Substitutions in a minibinder against an ABC transporter substrate-binding protein

The starting design is a 71-residue minibinder that sets three helices against its target, an ABC transporter substrate-binding protein from Pseudomonadota. All structures and binding effects here come from computation, not experiment.

Target sequence: MKPSRCLRPRSSMSNVKISLLIACFATANLVAHPSEPNIYKCSTPAVTMLQEMSNTLMKEYAHEKTKLKDSTAIKSYAKRVTSNALLPSLDAEYMAKQIVGRYHWNNARSRDKQAFVESYKTLIAMEYSDFLLDSSNDENHLKFYPSRRNTPAQTIVLATVNTDRKKSTIGFYMHCVNNTVINNLPYKTWMIYDITLDNISYLDQFKVAASSTVRNSGLPGLTKKINEMIAKRKD

Starting design: RRRRFLLSFFFGRFMIDLLEAIERLGYNDDGSPWSRKQLRLFFRKSFELLLDGEFGDPRAIRRVRREVARA

A model of the two together, with the target as the first chain:
Amino acid sequence: MKPSRCLRPRSSMSNVKISLLIACFATANLVAHPSEPNIYKCSTPAVTMLQEMSNTLMKEYAHEKTKLKDSTAIKSYAKRVTSNALLPSLDAEYMAKQIVGRYHWNNARSRDKQAFVESYKTLIAMEYSDFLLDSSNDENHLKFYPSRRNTPAQTIVLATVNTDRKKSTIGFYMHCVNNTVINNLPYKTWMIYDITLDNISYLDQFKVAASSTVRNSGLPGLTKKINEMIAKRKD
Amino acid sequence: RRRRFLLSFFFGRFMIDLLEAIERLGYNDDGSPWSRKQLRLFFRKSFELLLDGEFGDPRAIRRVRREVARA
């Protein structure tokens, strides 16, 4: 038997460090004080951040799914994981401003901006907490790749999805900013500010679709429509 | 249909439903897949249905599909 120092510590420490960092972020978010959410730090390549987040979630899900016996337990798990792992990497405030557009945003009252951002954040949390569970396999496995568009401030991470008939490319548009979900970090973090499917921007399409509501009824009108969507999702 | 834990984690409910709708409907009469222009129009029209509370209505989706086919 030949335990090699290089083989054993390096492999084991890499996997353990990655898992511990993500677990520490999840635990720290519940406890609030003791640790920094280092996984989002911009010195980590964004592709590495997304791949490690994905790997950790798959490991945690495999461990937890034997305990998830009914839909209530599954929804609670999904809500906790989304809130603790995904939402700290989503720049929902930036996305909300882009959907409204600069003219209407700058001309809106502060309380209307606050109400819209809060309603949009609530919708986002609900959108990402509705997990679709695979009962048998992971045929649409996500593999993350760097794009050619990378600067210290902005990067695009790519992934492919294979469906029965088509291979689609997902783009995660990320920027290095002060985190708008985790307060008082002494460093900037990667945050997702747009997602594309086959180069079709979520933000662009939502902005265009919402434009008549914003023009005719302002932020309160769009907030009302978002709140109606939230109410329907409670079914 | 099949549920995908990781895909639903990153995409959200609407984007999953949109992807599934594209897989089911995203072909022209000659069998060719929709162009990027057609996909973009389908995205936008689907968001309009969502904002109006009609995205789950099969008749509304079929109407959008016909509009996309003409593009």
């Amino acid at each position: 038997m030949k335990p090699s120092r290089c083989l054993r510590p390096r492999s084991s420490m890499s996997n353990v460090k990655i898992s511990l960092l993500i677990a520490c972020f999840a635990t720290a978010n519940l406890v609030a004080h003791p640790s920094e959410p280092n996984i989002y730090k911009c010195s980590t390549p964004a592709v590495t951040m997304l791949q490690e987040m994905s790997n950790t979630l798959m490991k945690e899900y495999a461990h937890e799914k034997t305990k998830l016996k009914d839909s209530t337990a599954i929804k609670s798990y999904a809500k906790r994981v989304t809130s603790n792992a995904l939402l700290p990497s989503l720049d929902a405030e930036y996305m909300a401003k882009q959907i409204v557009g600069r003219y209407h945003w700058n001309n809106a009252r502060s309380r209307d901006k606050q109400a819209f951002v809060e309603s949009y954040k609530t919708l986002i949390a609900m959108e990402y907490s509705d997990f679709l569970l695979d009962s048998s396999n992971d045929e649409n496995h996500l593999k993350f790749y760097p794009s050619r568009r990378n600067t210290p401030a902005q990067t695009i991470v790519l992934a492919t999805v294979n469906t029965d008939r088509k291979k689609s490319t997902i783009g995660f548009y990320m920027h290095c900013v002060n985190n708008t979900v985790i307060n008082n970090l002494p460093y900037k973090t990667w945050m997702i500010y747009d997602i594309t499917l086959d180069n079709i921007s979520y933000l662009d399409q939502f902005k265009v679709a919402a434009s008549s509501t914003v023009r005719n009824s302002g932020l309160p009108g769009l907030t009302k429509k978002i709140n109606e969507m939230i109410a329907k999702r409670k079914d | 249909r099949r549920r995908r834990f990781l895909l639903s984690f990153f995409f959200g409910r609407f984007m999953i439903d949109l992807l599934e709708a594209i897989e089911r409907l995203g072909y022209n009469d000659d069998g060719s897949p929709w162009s990027r222009k057609q996909l973009r129009l389908f995205f936008r029209k689907s968001f309009e249905l969502l904002l109006d509370g009609e995205f789950g209505d099969p008749r509304a989706i079929r109407r959008v599909r016909r509009e996309v086919a003409r593009a």

In the binder's first helix, F5, L6, F9 and F10 fill a hydrophobic region that includes target M53, L57, M58, F131 and L142. The second helix begins with backbone hydrogen bonds to target E127. The third lays F43, F47 and L51 along the target surface around I200, Y202 and F206, while binder D52 forms a salt bridge with target K225. Each trial alters the best binder so far, called the parent sequence.

Trial 1 makes R2Y in the opening loop and L6I in the first helix. The computed call is that binding is down. R2 only grazes the target, and tyrosine finds no lasting partner. Isoleucine keeps target M58 and L142 but loses S54, while binder F5 loses target Y77 and L133. A β-branched side chain may fit this helix poorly, though neither substitution is tested alone.

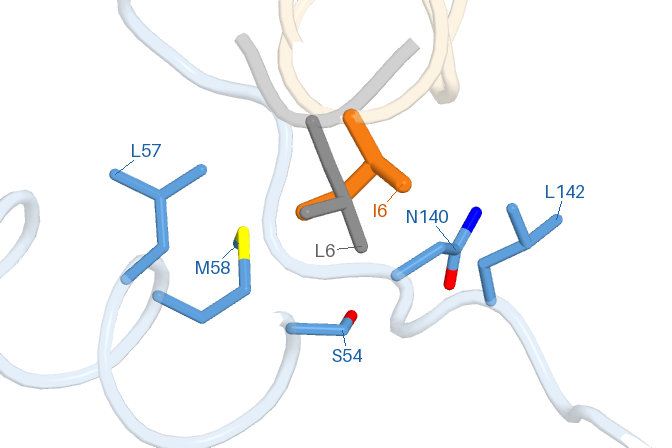
L6I near target S54, M58 and L142, with the old side chain gray, the new one orange and target residues blue. Each close-up shows one of several predicted models, with close polar atoms joined by dashes; the text counts only contacts that most of the models share.

Trial 2 puts S8N and F11Q in the first helix. Given these, the model expects diminished binding. S8 touches target F131 and hydrogen-bonds to the L132 backbone, whereas asparagine meets target L142 and F144. Glutamine stays against target I170, but binder F5 leaves target L57, M58 and Y61. Polar amides in these oily surroundings may unseat the helix.

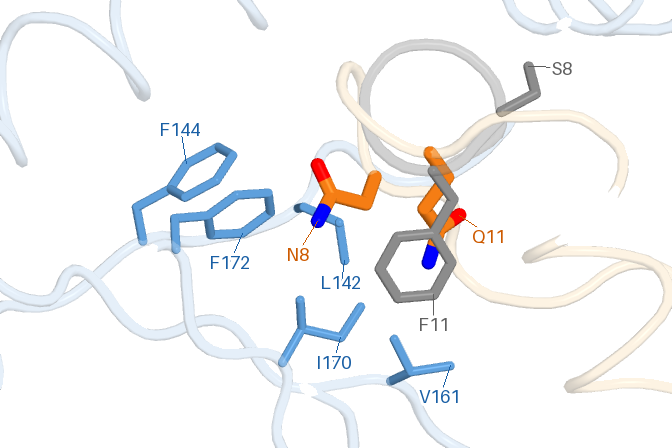
S8N and F11Q near target L142, F144 and I170, with the old binder laid onto the new pose.

Trial 3 combines F14Y in the second helix with F47G in the third. The pair is expected to lower affinity greatly. In the parent sequence, the F14 backbone bonds to target E127, and F47 rests against target Y202, Q205 and F206. The variant cannot be placed reliably, so there are no new contacts to interpret. Glycine may weaken the helix as well as removing the ring.

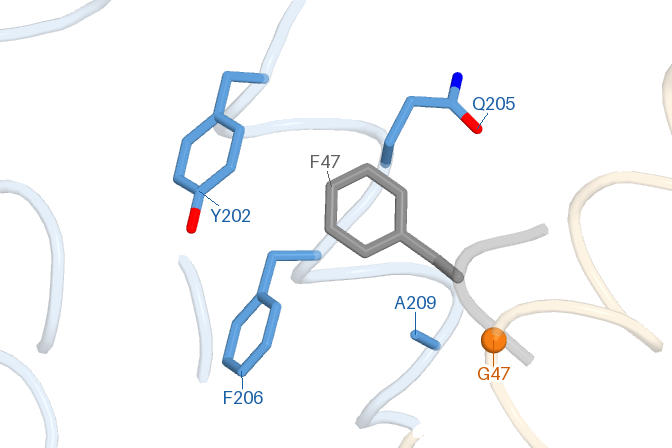
F47G with target Y202, Q205, F206 and A209.

Trial 4 makes R44A in the third helix. According to the prediction, this variant binds far worse than the parent sequence. Arginine lies against target V208, while alanine only brushes target Q205 and A209. The long side chain probably provides useful reach, although the modest contact changes do not fully explain so large a drop.

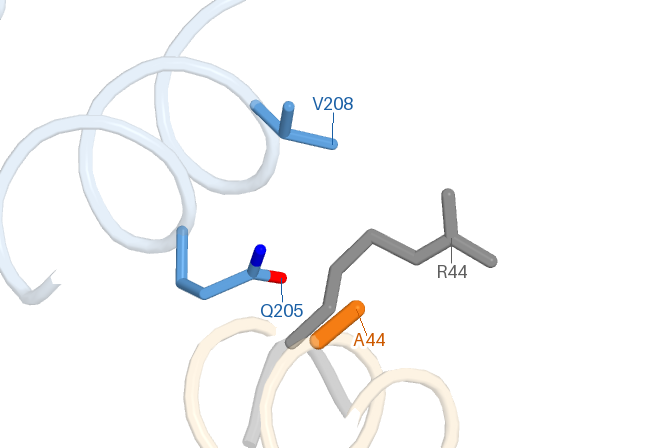
R44A beside target Q205 and V208.

Trial 5 pairs F9M in the first helix with D52K in the third. Predicted binding is sharply down. F9 sits among target M53, L57, V81, A85, L86 and F131, but methionine reaches only S54 and L57. Lysine gives up the salt bridge to target K225. Either the emptier pocket or the reversed charge could be responsible.

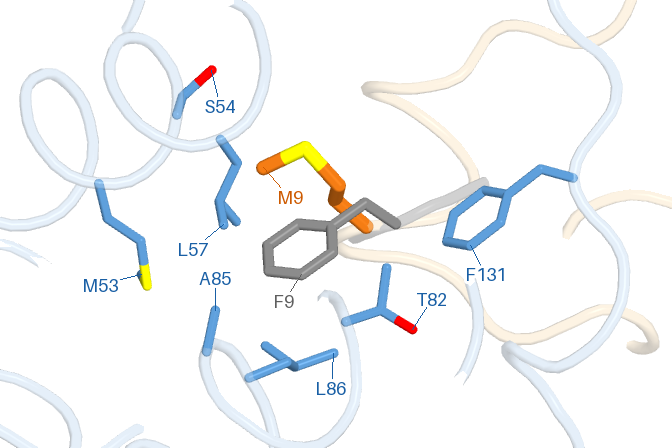
F9M among target M53, S54, L57, L86 and F131.

Trial 6 makes L50Y in the third helix, for which the model expects improved binding. Leucine touches only target M229. Tyrosine keeps that contact, extends to target L123 and hydrogen-bonds to E127. A ring tipped with a hydroxyl seems to suit this partly hydrophobic, partly acidic patch, even though binder R13 loses its salt bridge to target D130. L50Y is carried forward.

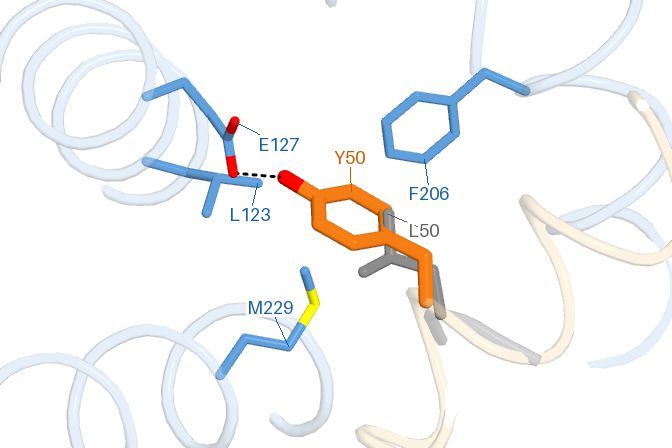
L50Y with target L123, E127, F206 and M229.

Trial 7 makes L6F in the first helix, which is expected to lower affinity. Leucine contacts target S54, L57, M58, H141 and L142, of which phenylalanine retains only M58. Binder F5 also loses target L57. Together with the isoleucine variant, this suggests that shape matters here beyond hydrophobicity.

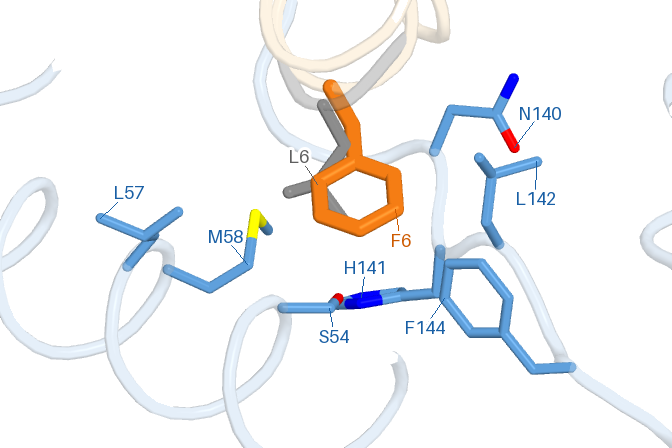
L6F near target S54, L57, M58, H141 and L142.

Trial 8 puts F9R and F11L in the first helix. The variant is predicted to bind worse than the parent sequence. Arginine lies along target L57, M58 and F131, missing M53, V81, T82 and L86, which the ring reaches. Leucine keeps target I170 but loses I195, and the binder shifts position. A charge in a hydrophobic pocket is a plausible cause.

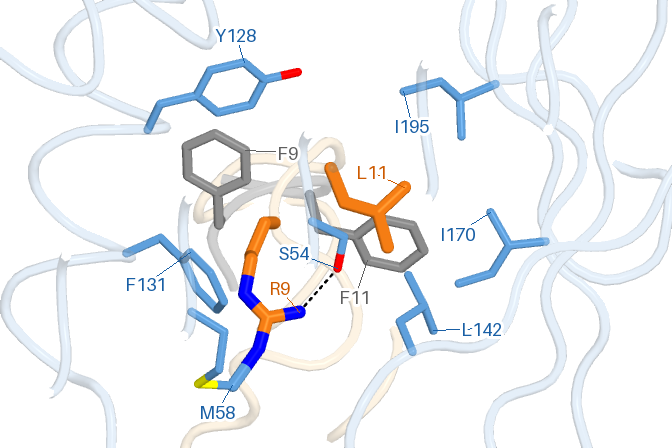
F9R and F11L with target M58, F131, I170 and I195.

Trial 9 combines F9L and R44S, in the first and third helices. The model's call is that binding is far down. Leucine retains only target L57 from the phenylalanine pocket, and serine merely skims target Q205, V208 and A209. Both replacements may be too short for their sites.

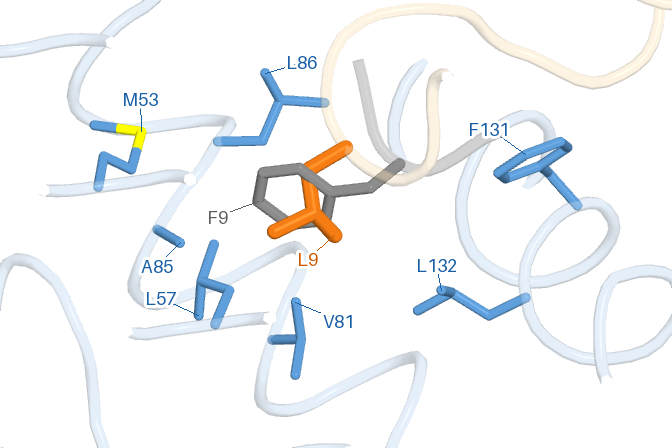
F9L among target M53, L57, V81, L86 and F131.

Trial 10 makes E23I in the second helix and L51A in the third. With these, the model expects weaker binding. Isoleucine touches target T163 just as glutamate does. Alanine trades leucine's contacts with target F206, A209 and A210 for M229, and binder F47 loses target Y202 and Q205. Looser seating of the third helix may explain the result, though neither substitution is isolated.

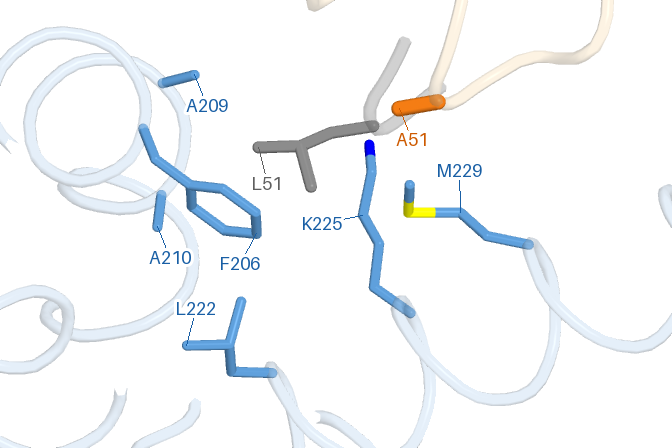
L51A near target F206, A209, A210 and M229.

Trial 11 pairs L7M in the first helix with R44Q in the third. They are expected to reduce affinity. Methionine loses leucine's contact with target V161 and only grazes L142. Glutamine preserves the contact with target V208, and its backbone bonds to Q205. Binder F5 and L6 lose target L57 and S54 respectively, so the cost may lie in the first helix.

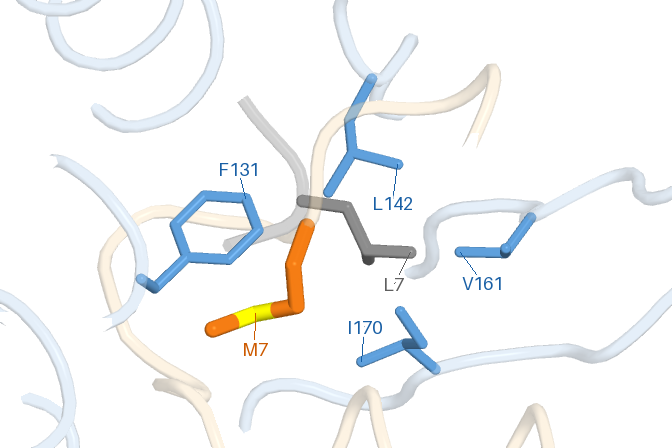
L7M with target F131, L142, V161 and I170.

Trial 12 combines F11L in the first helix with R24E in the second. By the prediction, this variant binds better than the parent sequence. Leucine keeps target I170 and I195, adds F172 and makes a backbone hydrogen bond to Y128. Neither residue at binder position 24 holds a steady contact. Leucine may fit these strand residues better, which would point to F9R as the liability in trial 8, but a charge effect from R24E remains possible. Both substitutions are carried forward.

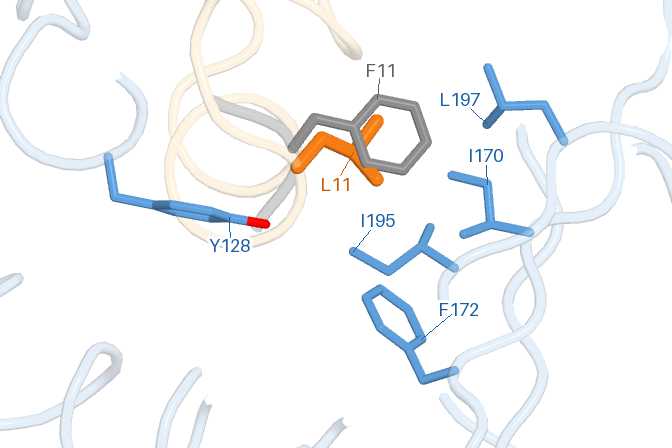
F11L beside target Y128, I170, F172 and I195.

Trial 13 makes G12N, between the first two helices, and R44K in the third. Computed binding is down. Lysine reproduces arginine's contacts with target Q205 and V208. Asparagine presses against target E127 and Y128, which glycine scarcely meets, and binder F5 leaves target L57, M58 and Y61. A side chain in this turn may displace the first helix.

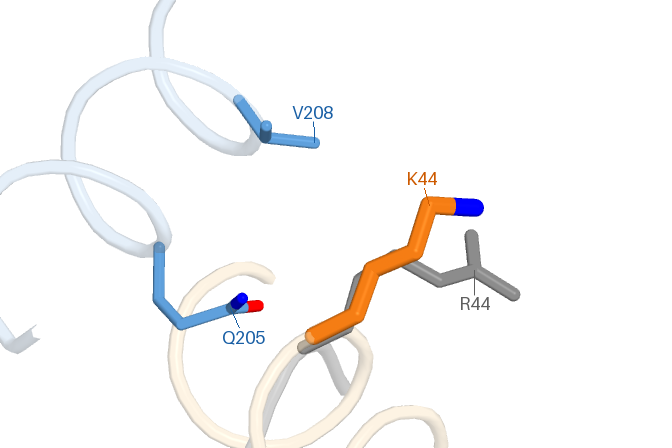
R44K beside target Q205 and V208.

Trial 14 makes R2M in the opening loop and F5L in the first helix. They are expected to leave affinity about the same. Leucine loses target L57 and M58 but keeps Y61, F131 and L133, and forms a backbone hydrogen bond with L132. Methionine picks up target V161, so gains and losses may cancel. The parent sequence stays.

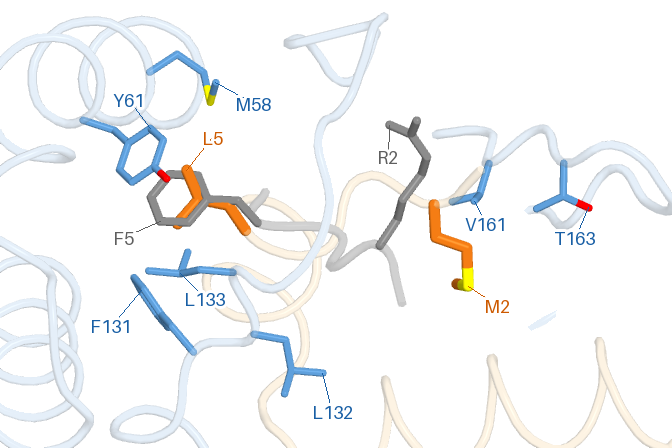
F5L and R2M with target M58, Y61, F131, L133 and V161.

Trial 15 combines M15L in the second helix with F47A in the third. The variant is predicted to bind better than the parent sequence. Leucine keeps target L197 and Y202 and adds I195. Alanine retains only target F206, but binder F14 now also meets that ring, and binder F43 gains target S201 and Y202. Removing bulk may let neighbouring rings settle in, and alanine supports a helix better than the glycine of trial 3. Both substitutions are kept, with their separate effects unknown.

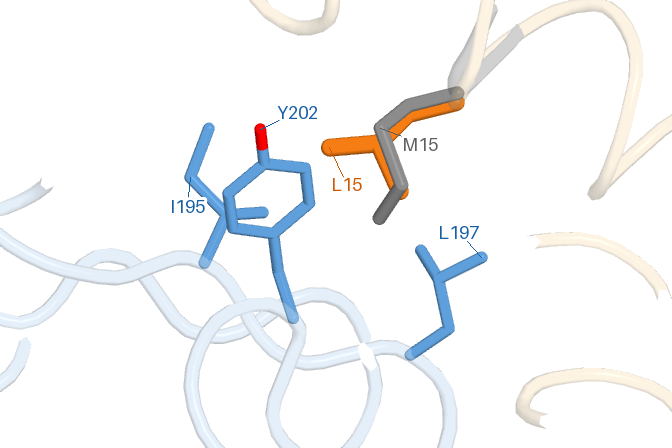
M15L against target I195, L197 and Y202.

The best design carries F11L, M15L, R24E, F47A and L50Y, and is predicted to bind far better than the start, with a confidently modelled interface.

Final design: RRRRFLLSFFLGRFLIDLLEAIEELGYNDDGSPWSRKQLRLFFRKSAELYLDGEFGDPRAIRRVRREVARA

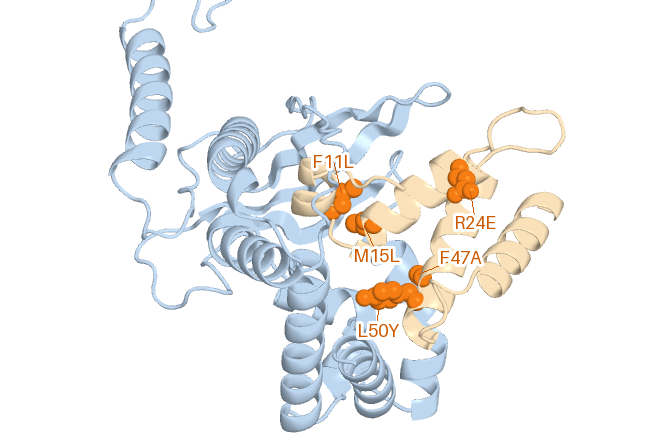
The final complex, with the target pale blue, the binder pale orange and side chains that differ from the start as orange spheres.

Against this target, the predictions favor a hydrophobic first helix: phenylalanine at binder position 9 for the pocket around target M53, V81 and L86, and leucine at binder positions 6, 7 and 11. Binder F10 and F43 make broad contacts but are untested, and position 5 tolerates leucine alongside R2M. The clearest predicted gain is tyrosine at binder position 50, hydrogen-bonding to target E127. Nearby, the predictions favor keeping binder R44 against target V208, binder L51 against target F206 and an acid at binder position 52 facing target K225, with binder L15 and A47 adopted as a pair.

They disfavor an aromatic ring at binder position 6 and a short side chain at 44. On the weaker evidence of paired substitutions, they also disfavor replacing the ring at 9, amides at 8, 11 or 12, glycine at 47, alanine at 51 and a positive charge at 52.